Q: The target is the DUF6673 domain-containing protein from Ethanoligenens harbinense: MEINGVTLDLDLDDMDKAEQVQKVIEGMQSKIEQVKETDDYVTGGRKVCRIVNDCFNQIFGTGTSEKIFEGMKLTPHIDAFVALGDAIKEQKEQQNAHMQSVCHKYSPNRTERRARKK

The starting binder is a nanobody, numbered sequentially along its chain: QVQLVESGGGLVQAGGSLRLSCAASGSTVSGANMGWYRQAPGKQRELVAAILGFALTIYADSVKGRFTISRDNAKNTVYLQMNSLKPGDTAVYYCNLMTIAGGKMDTYWGQGTQVTVSS

Predicted complex (target, then binder):
């Protein structure tokens, strides 16, 4: 995926990467709960930017957020977060479509058992 | 199965008002990250307004003071109140829902509703 001209390597076919991403997302739930209804705009906005920065740095490596964001601009952080969600969904859909194509092409038939007798 | 259905679009004169609705099914809007985006022909989709988690609301500079995002948990619906509409607000408006739970990040988009503002 690419954000602000920076290429970010997201490969969820790698089960070690997929597990890492899952754990980062698990940690985000508790952080998002720290954004309080009583927070003013600036306080809440900074919390959101830090949550997104931490997410990208943990997934793509230390220093990533500094490459893709200019300071604490809230709208770009939200756009990037939504883009991450879209990218995760797109990889899952591509993997599912590939598996469905393989399963369709590899439809079991009666001759398949006979072909193994070599 | 999460579905988002936008409604409330239409044709309106400049200076008028519309209220868009995004009814969610298969997921709760309470505590969800939800937003309204818009896309005019030949342009990129842009954020209009968002409500993050329980409370934080965010607006694009072009709509601040004119648009209000709100949430009704009892109806499982998110609204966009659009006042003082301008021809430049003409676009297809899309609802987005993102959930973060159980180590999963899931995103959903509605099919959109057309808003046309005539001079």
């Amino acid at each position: 995926m690419e954000i602000n001209g920076v290429t970010l390597d997201l490969d969820l076919d790698d089960m070690d990467k997929a597990e890492q991403v899952q754990k980062v997302i698990e940690g985000m739930q508790s952080k998002i709960e720290q954004v309080k209804e009583t927070d003013d705009y600036v306080t809440g906005g900074r919390k959101v930017c830090r949550i997104v920065n931490d997410c990208f740095n943990q997934i793509f490596g230390t220093g990533t957020s500094e490459k893709i964001f200019e300071g604490m601009k809230l709208t770009p952080h939200i756009d990037a977060f939504v883009a991450l969600g879209d990218a995760i969904k797109e990889q899952k859909e591509q993997q599912n479509a590939h598996m469905q194509s393989v399963c369709h092409k590899y439809s079991p038939n009666r001759t398949e058992r006979r072909a193994r007798k070599k | 199965q999460v579905q988002l259905v936008e409604s409330g679009g239409g044709l309106v004169q400049a200076g008028g008002s519309l209220r868009l609705s995004c009814a969610a099914s298969g997921s709760t809007v309470s505590g969800a990250n939800m937003g309204w985006y818009r896309q005019a022909p030949g342009k990129q989709r842009e954020l209009v307004a968002a409500i993050l988690g329980f409370a934080l609301t965010i607006y694009a500079d072009s709509v601040k003071g004119r648009f209000t995002i709100s949430r009704d948990n009892a109806k499982n619906t998110v609204y966009l109140q659009m006042n003082s509409l301008k021809p430049g607000d003409t676009a297809v408006y899309y609802c987005n829902l993102m959930t973060i739970a159980g180590g999963k990040m899931d995103t959903y988009w509605g099919q959109g509703t057309q808003v046309t503002v005539s001079s």

Where do they meet?

A: On a mostly helical surface. The binder's CDR3 covers target I25, I32, F81, V82 and G85, while CDR2 lies against E37, Y41, G44, V48, L74 and I78. Framework residues L47 and W109 also take part. All structures and binding outcomes here are computed, not measured.

Q: With that as the working design, does G53A+T107Q outperform it?

A: No, it is predicted to underperform. Binder G53, in CDR2, has no steady contact, while T107, in CDR3, rests on target G85 and makes a backbone hydrogen bond to K89. The mutant has no reliable pose, so its contacts cannot explain the loss.

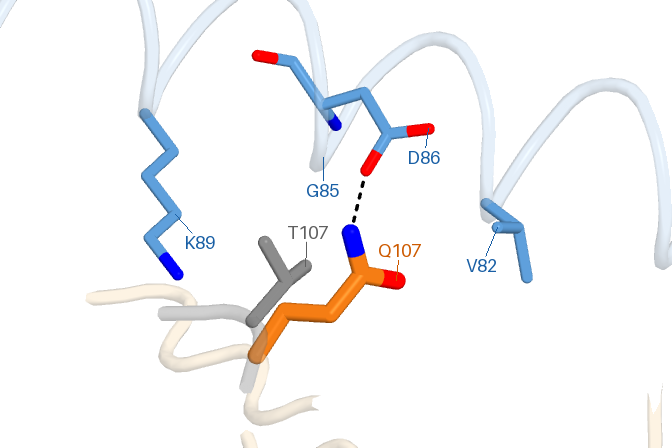
T107Q near target V82, G85, D86 and K89, with the old side chain gray, the new one orange and target residues blue. Only one of the repeated predictions is pictured each time, with dashes for its possible hydrogen bonds; the text follows the consensus of the predictions, so the two can differ.

Q: Does M105R weaken binding?

A: Yes, predicted binding falls sharply. Binder M105, in CDR3, sits among target I25, F81, L84 and G85. Arginine cannot be placed with confidence, but burying its charge in this nonpolar patch is probably costly.

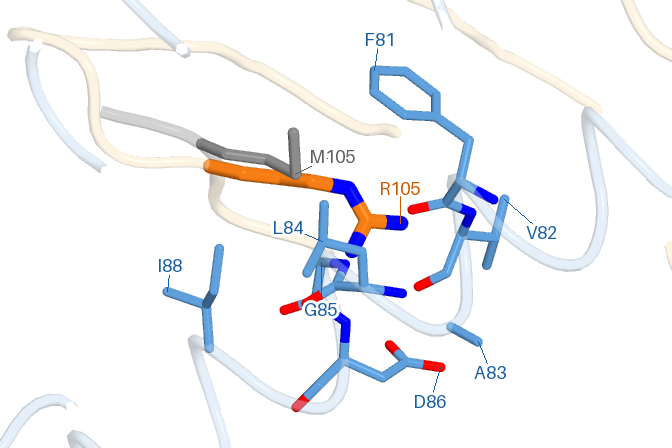
M105R laid onto the earlier design's pose, near target F81, L84, G85 and I88.

Q: Is V29I+G53A+T107Q predicted to strengthen or weaken binding?

A: To weaken it greatly, leaving no dependable pose. The drop exceeds that of G53A+T107Q, which points to V29I as an added burden. Binder V29, in CDR1, has no steady target contact, so any effect may come through loop shape.

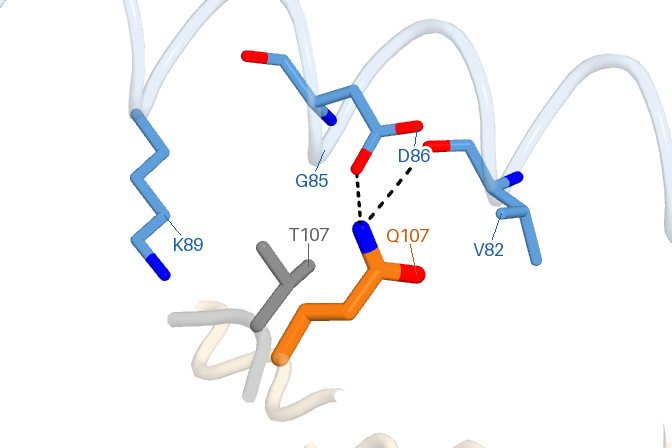
T107Q in this mutant, near target V82, G85, D86 and K89.

Q: Does M98I+G102H+T107R represent an improvement?

A: No, a large predicted regression. All three change CDR3 contact residues: M98 lies on target F81 and V82, the G102 backbone bonds to target Q29, and T107 meets target G85 and K89. With the pose unresolved, no single mutation can be blamed.

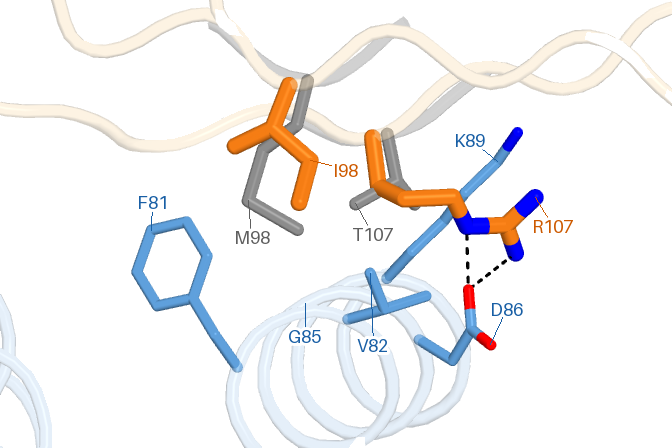
T107R and M98I beside target F81, V82, G85, D86 and K89.

Q: Is binding better after D106Q, or not?

A: It is predicted to be worse. Binder D106, in CDR3, grazes target K92, whereas glutamine holds no steady contact. Even a loosely placed carboxylate can attract a lysine, so losing the charge may be the cost.

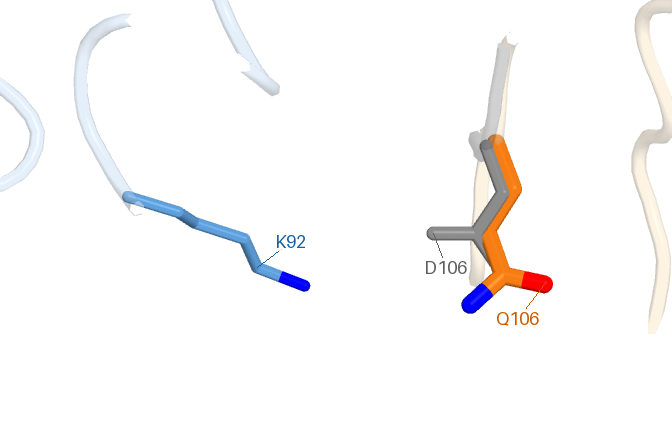
D106Q and target K92.

Q: Would G102H disrupt binding?

A: No, modelled binding looks undisturbed. Histidine keeps the hydrogen bond to target Q29, which uses the binder's backbone and so needs no particular side chain. With no gain either, the working design stays as it is.

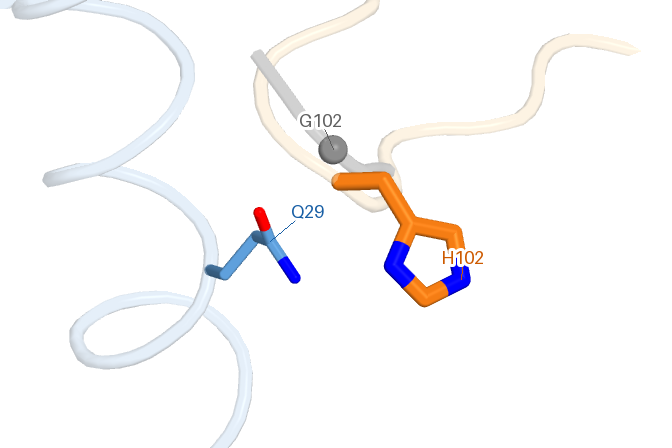
G102H and target Q29.

Q: Does A55R+I100W+D106Q outperform the working design?

A: No, it is expected to underperform. Binder A55 touches target E37, and binder I100 fits against target I32 and F81. Arginine might suit the glutamate, and tryptophan might crowd its neighbours, but no trustworthy pose shows either. D106Q is already unfavorable alone.

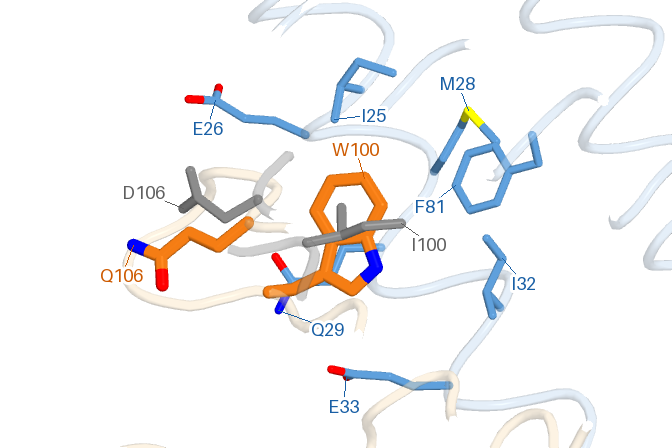
I100W and D106Q, with target residues including I25, Q29, I32 and F81.

Q: Does L56H+T57I+G103P weaken binding?

A: Yes, in the prediction, and the pose becomes uncertain. In CDR2, L56 leans on target Y41 and G44, and T57 brushes that tyrosine. Binder G103 skims target Q22, I25, E26 and Q29. Histidine's polarity or proline's rigid backbone could hurt, but the effects cannot be separated.

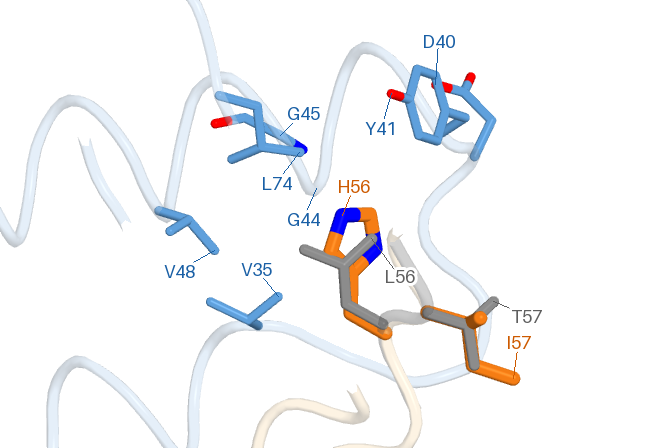
L56H and T57I near target V35, Y41, G44 and V48.

Q: Is L56Y+T107Y+Y108H expected to strengthen or weaken binding?

A: To weaken it severely. Tyrosines replace the binder residues facing target G44 and G85, and histidine replaces binder Y108, which only just reaches target K89. No convincing pose emerges, so the cause remains open.

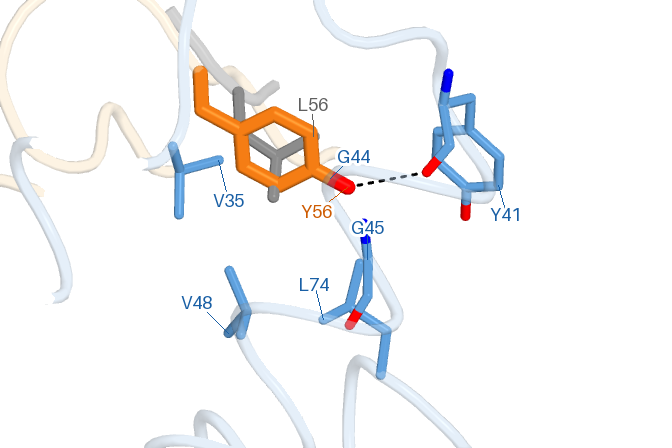
L56Y among target V35, Y41, G44, G45, V48 and L74.

Q: Is I58R+G103I an improvement?

A: No, a major computed regression, with no settled pose. Binder I58, in CDR2, nestles against target L74 and I78, an unpromising place for a charge. G103I also adds bulk close to a target helix. Either could be responsible.

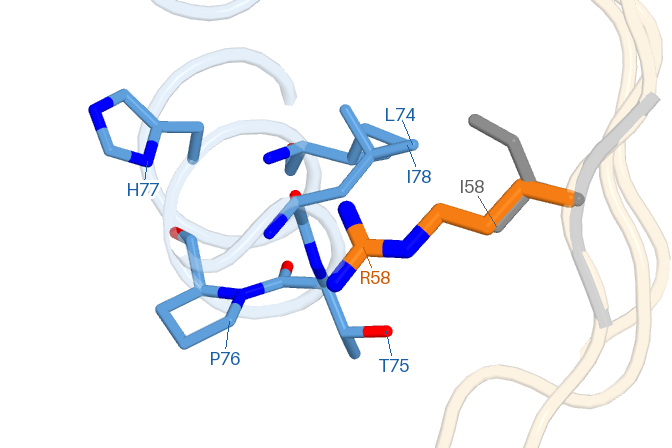
I58R laid onto the earlier design's pose, near target L74, T75 and I78.

Q: Is binding better after L56V+G103I?

A: No, it is predicted to be far worse, again without a reliable pose. Valine may be too short to reach target Y41 and G44 well. However, G103I is shared with the previous mutant and could account for both losses.

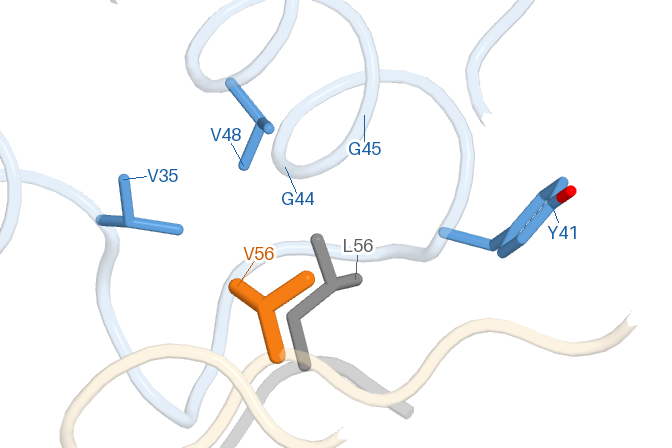
L56V near target V35, Y41, G44, G45 and V48.

Q: Would L56F disrupt binding?

A: No, it greatly enhances predicted binding. Phenylalanine keeps leucine's contacts with target Y41 and G44 and extends to V35, G45, V48 and L74. Glycines leave a hollow on a helix surface, and the flat ring probably fills this one better. The gain comes although binder L52 leaves target I78, binder I100 leaves target I32, and binder G102 loses its bond to target Q29. This mutant becomes the working design.

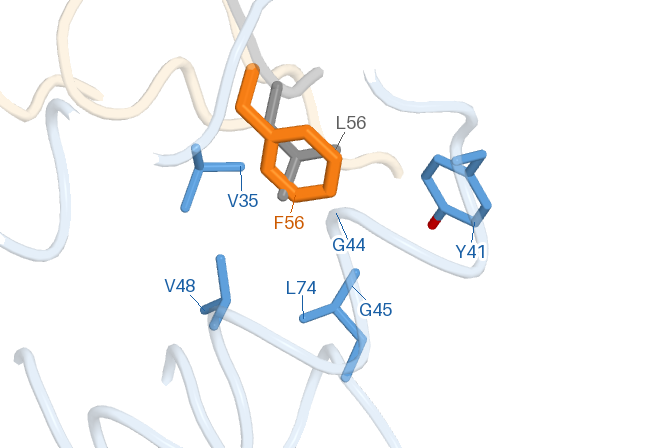
L56F among target V35, Y41, G44, G45, V48 and L74.

Q: Does F56Q+G103M+M105Y outperform that new working design?

A: No, it is predicted to fall far short, and its placement is unclear. It trades the binder's new ring for a polar amide, enlarges G103 beside target Q22, I25 and E26, and replaces the flexible M105 against target I25, F81, L84, G85 and I88. Losing the ring is a plausible cause, though not isolated.

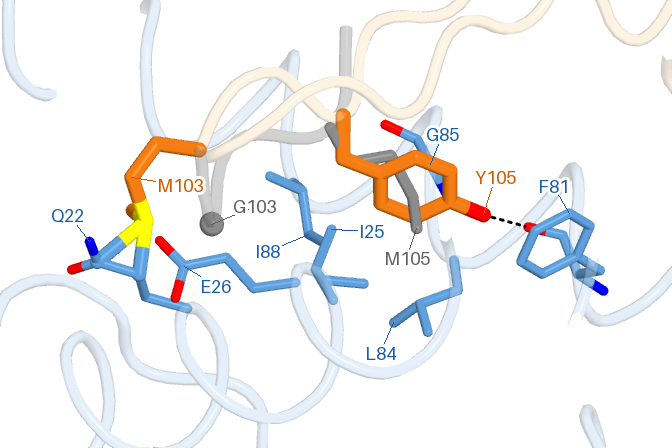
M105Y and G103M near target Q22, I25, E26, F81 and I88.

Q: Does G53A alone weaken binding?

A: No, predicted binding looks unaffected. Glycine lightly touches target Q29 and I32, while alanine settles against I32 and E33. The methyl group seems to fit without adding much, and the working design keeps glycine.

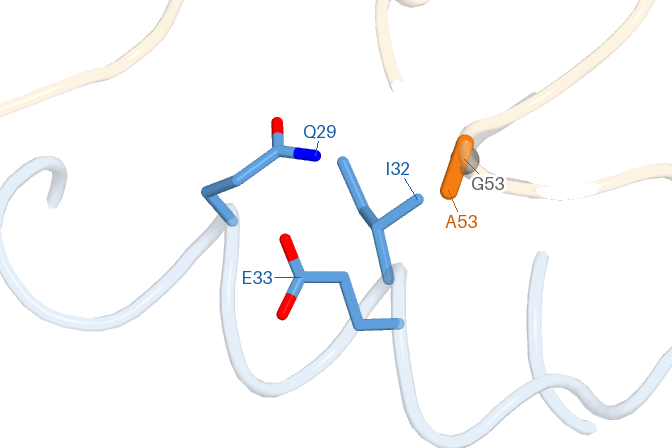
G53A beside target Q29, I32 and E33.

Q: Is N96F+T107Q predicted to strengthen or weaken binding?

A: To strengthen it, so both mutations join the working design. In CDR3, N96 hardly reaches target V82, whereas phenylalanine presses against it, a better match for a nonpolar valine. Binder Q107 retains threonine's contacts with target G85 and K89. Elsewhere, binder Y37 gains a hydrogen bond to target D79, and binder M98 gives up target V82. The contacts hint at the new ring, but neither mutation appears alone.

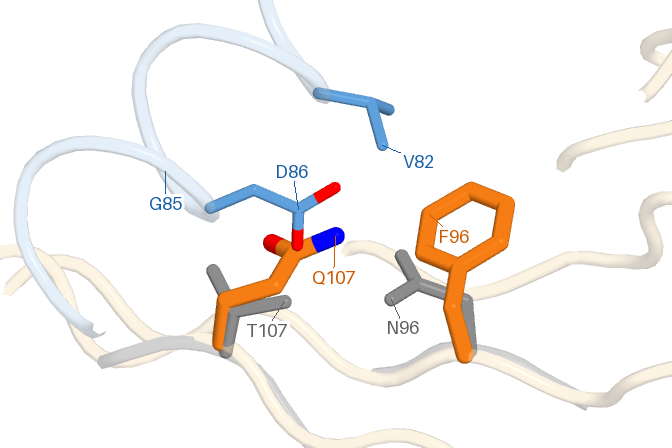
T107Q and N96F beside target V82, G85 and D86.

Q: Does G31S+I58V+Q107R represent an improvement?

A: No, a predicted regression, despite new contacts. Binder S31, in CDR1, gains a backbone hydrogen bond to target Q29, and binder V58 still meets target L74 and I78. Binder R107 forms a salt bridge with target D86 but also brings its positive charge close to K89. That repulsion, or valine's smaller surface, may outweigh the gains.

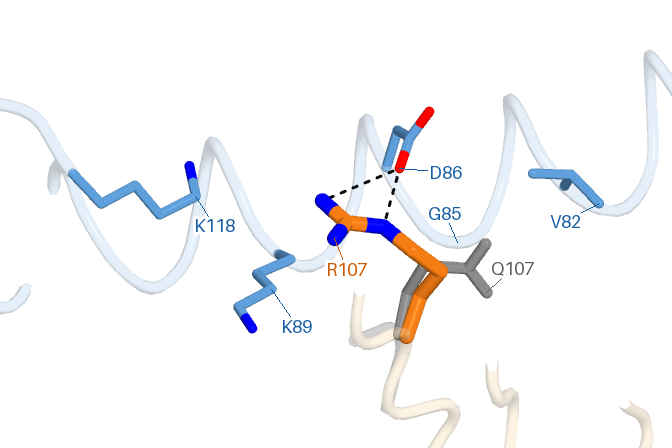
Q107R with target V82, G85, D86 and K89.

Q: Is binding better after I100V, or not?

A: It is modelled as worse. Isoleucine here touches target I25, Q29 and F81, while valine touches I32 and F81. Other contacts shift both ways: binder G102 regains its bond to target Q29, but binder N33 loses its own, and binder F54 and A55 come away from target E33 and E37. Isoleucine's extra carbon may help seat the loops.

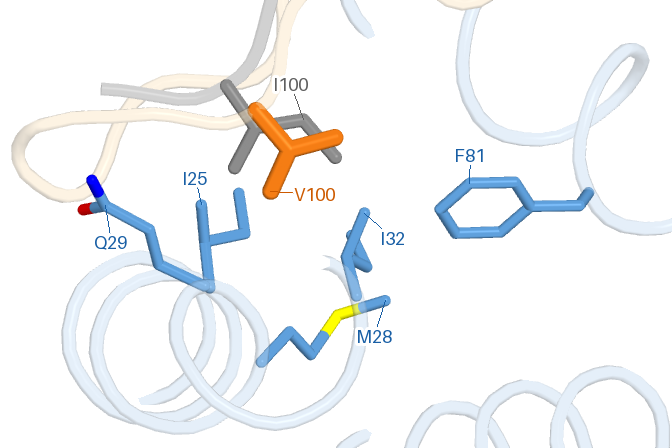
I100V among target I25, M28, Q29, I32 and F81.

Q: Would G53A+F54L+K104T disrupt binding?

A: No, it enhances predicted binding, and all three carry forward. In CDR2, L54 keeps phenylalanine's contact with target E33, adds K36 and makes a backbone-to-backbone hydrogen bond with E37. Binder A53 and T104 touch the target only lightly. Binder L52 gains target V35 and binder F56 gains target K36 and D39, while both leave target V48. CDR2 seems to settle toward the target's loop, though the credit belongs to the combination.

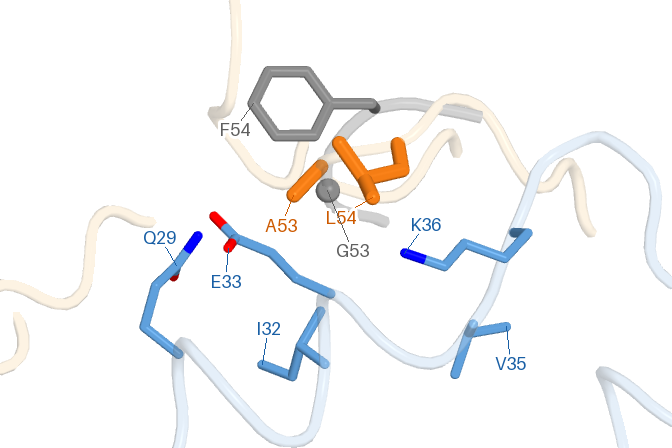
F54L and G53A near target Q29, I32, E33, V35 and K36.

Q: Which design is best overall?

A: The one carrying G53A+F54L+L56F+N96F+K104T+T107Q. It has a confidently modelled interface and is predicted to bind far better than the start.

Its sequence is: QVQLVESGGGLVQAGGSLRLSCAASGSTVSGANMGWYRQAPGKQRELVAAILALAFTIYADSVKGRFTISRDNAKNTVYLQMNSLKPGDTAVYYCFLMTIAGGTMDQYWGQGTQVTVSS

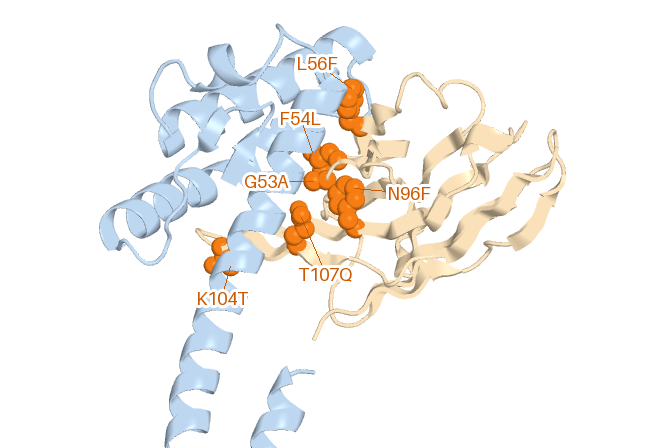
The whole final complex, with the target pale blue, the binder pale orange and side chains that differ from the start as orange spheres.

Q: What does this target want from a binder?

A: The predictions most clearly favor phenylalanine at binder position 56, against target Y41, G44 and G45. They also favor nonpolar cover for the helices: binder I100 and M105 around target F81, and, with less direct support, binder F96 on target V82 and binder I58 on target L74 and I78. Leucine at 54, beside the target's loop, is favored as part of a combination.

Around that core, the favored design uses polar partners. Binder D106 forms a salt bridge with target K92, and binder Y37 bonds to target D79. Target D86 takes a salt bridge from binder R45 and hydrogen bonds from binder Q107 and W109.

The predictions argue against arginine at binder position 105, shortening I100 and removing the charge of D106. Arginine at 58 or 107 and replacements for G103 also look risky, although they appear only alongside other mutations.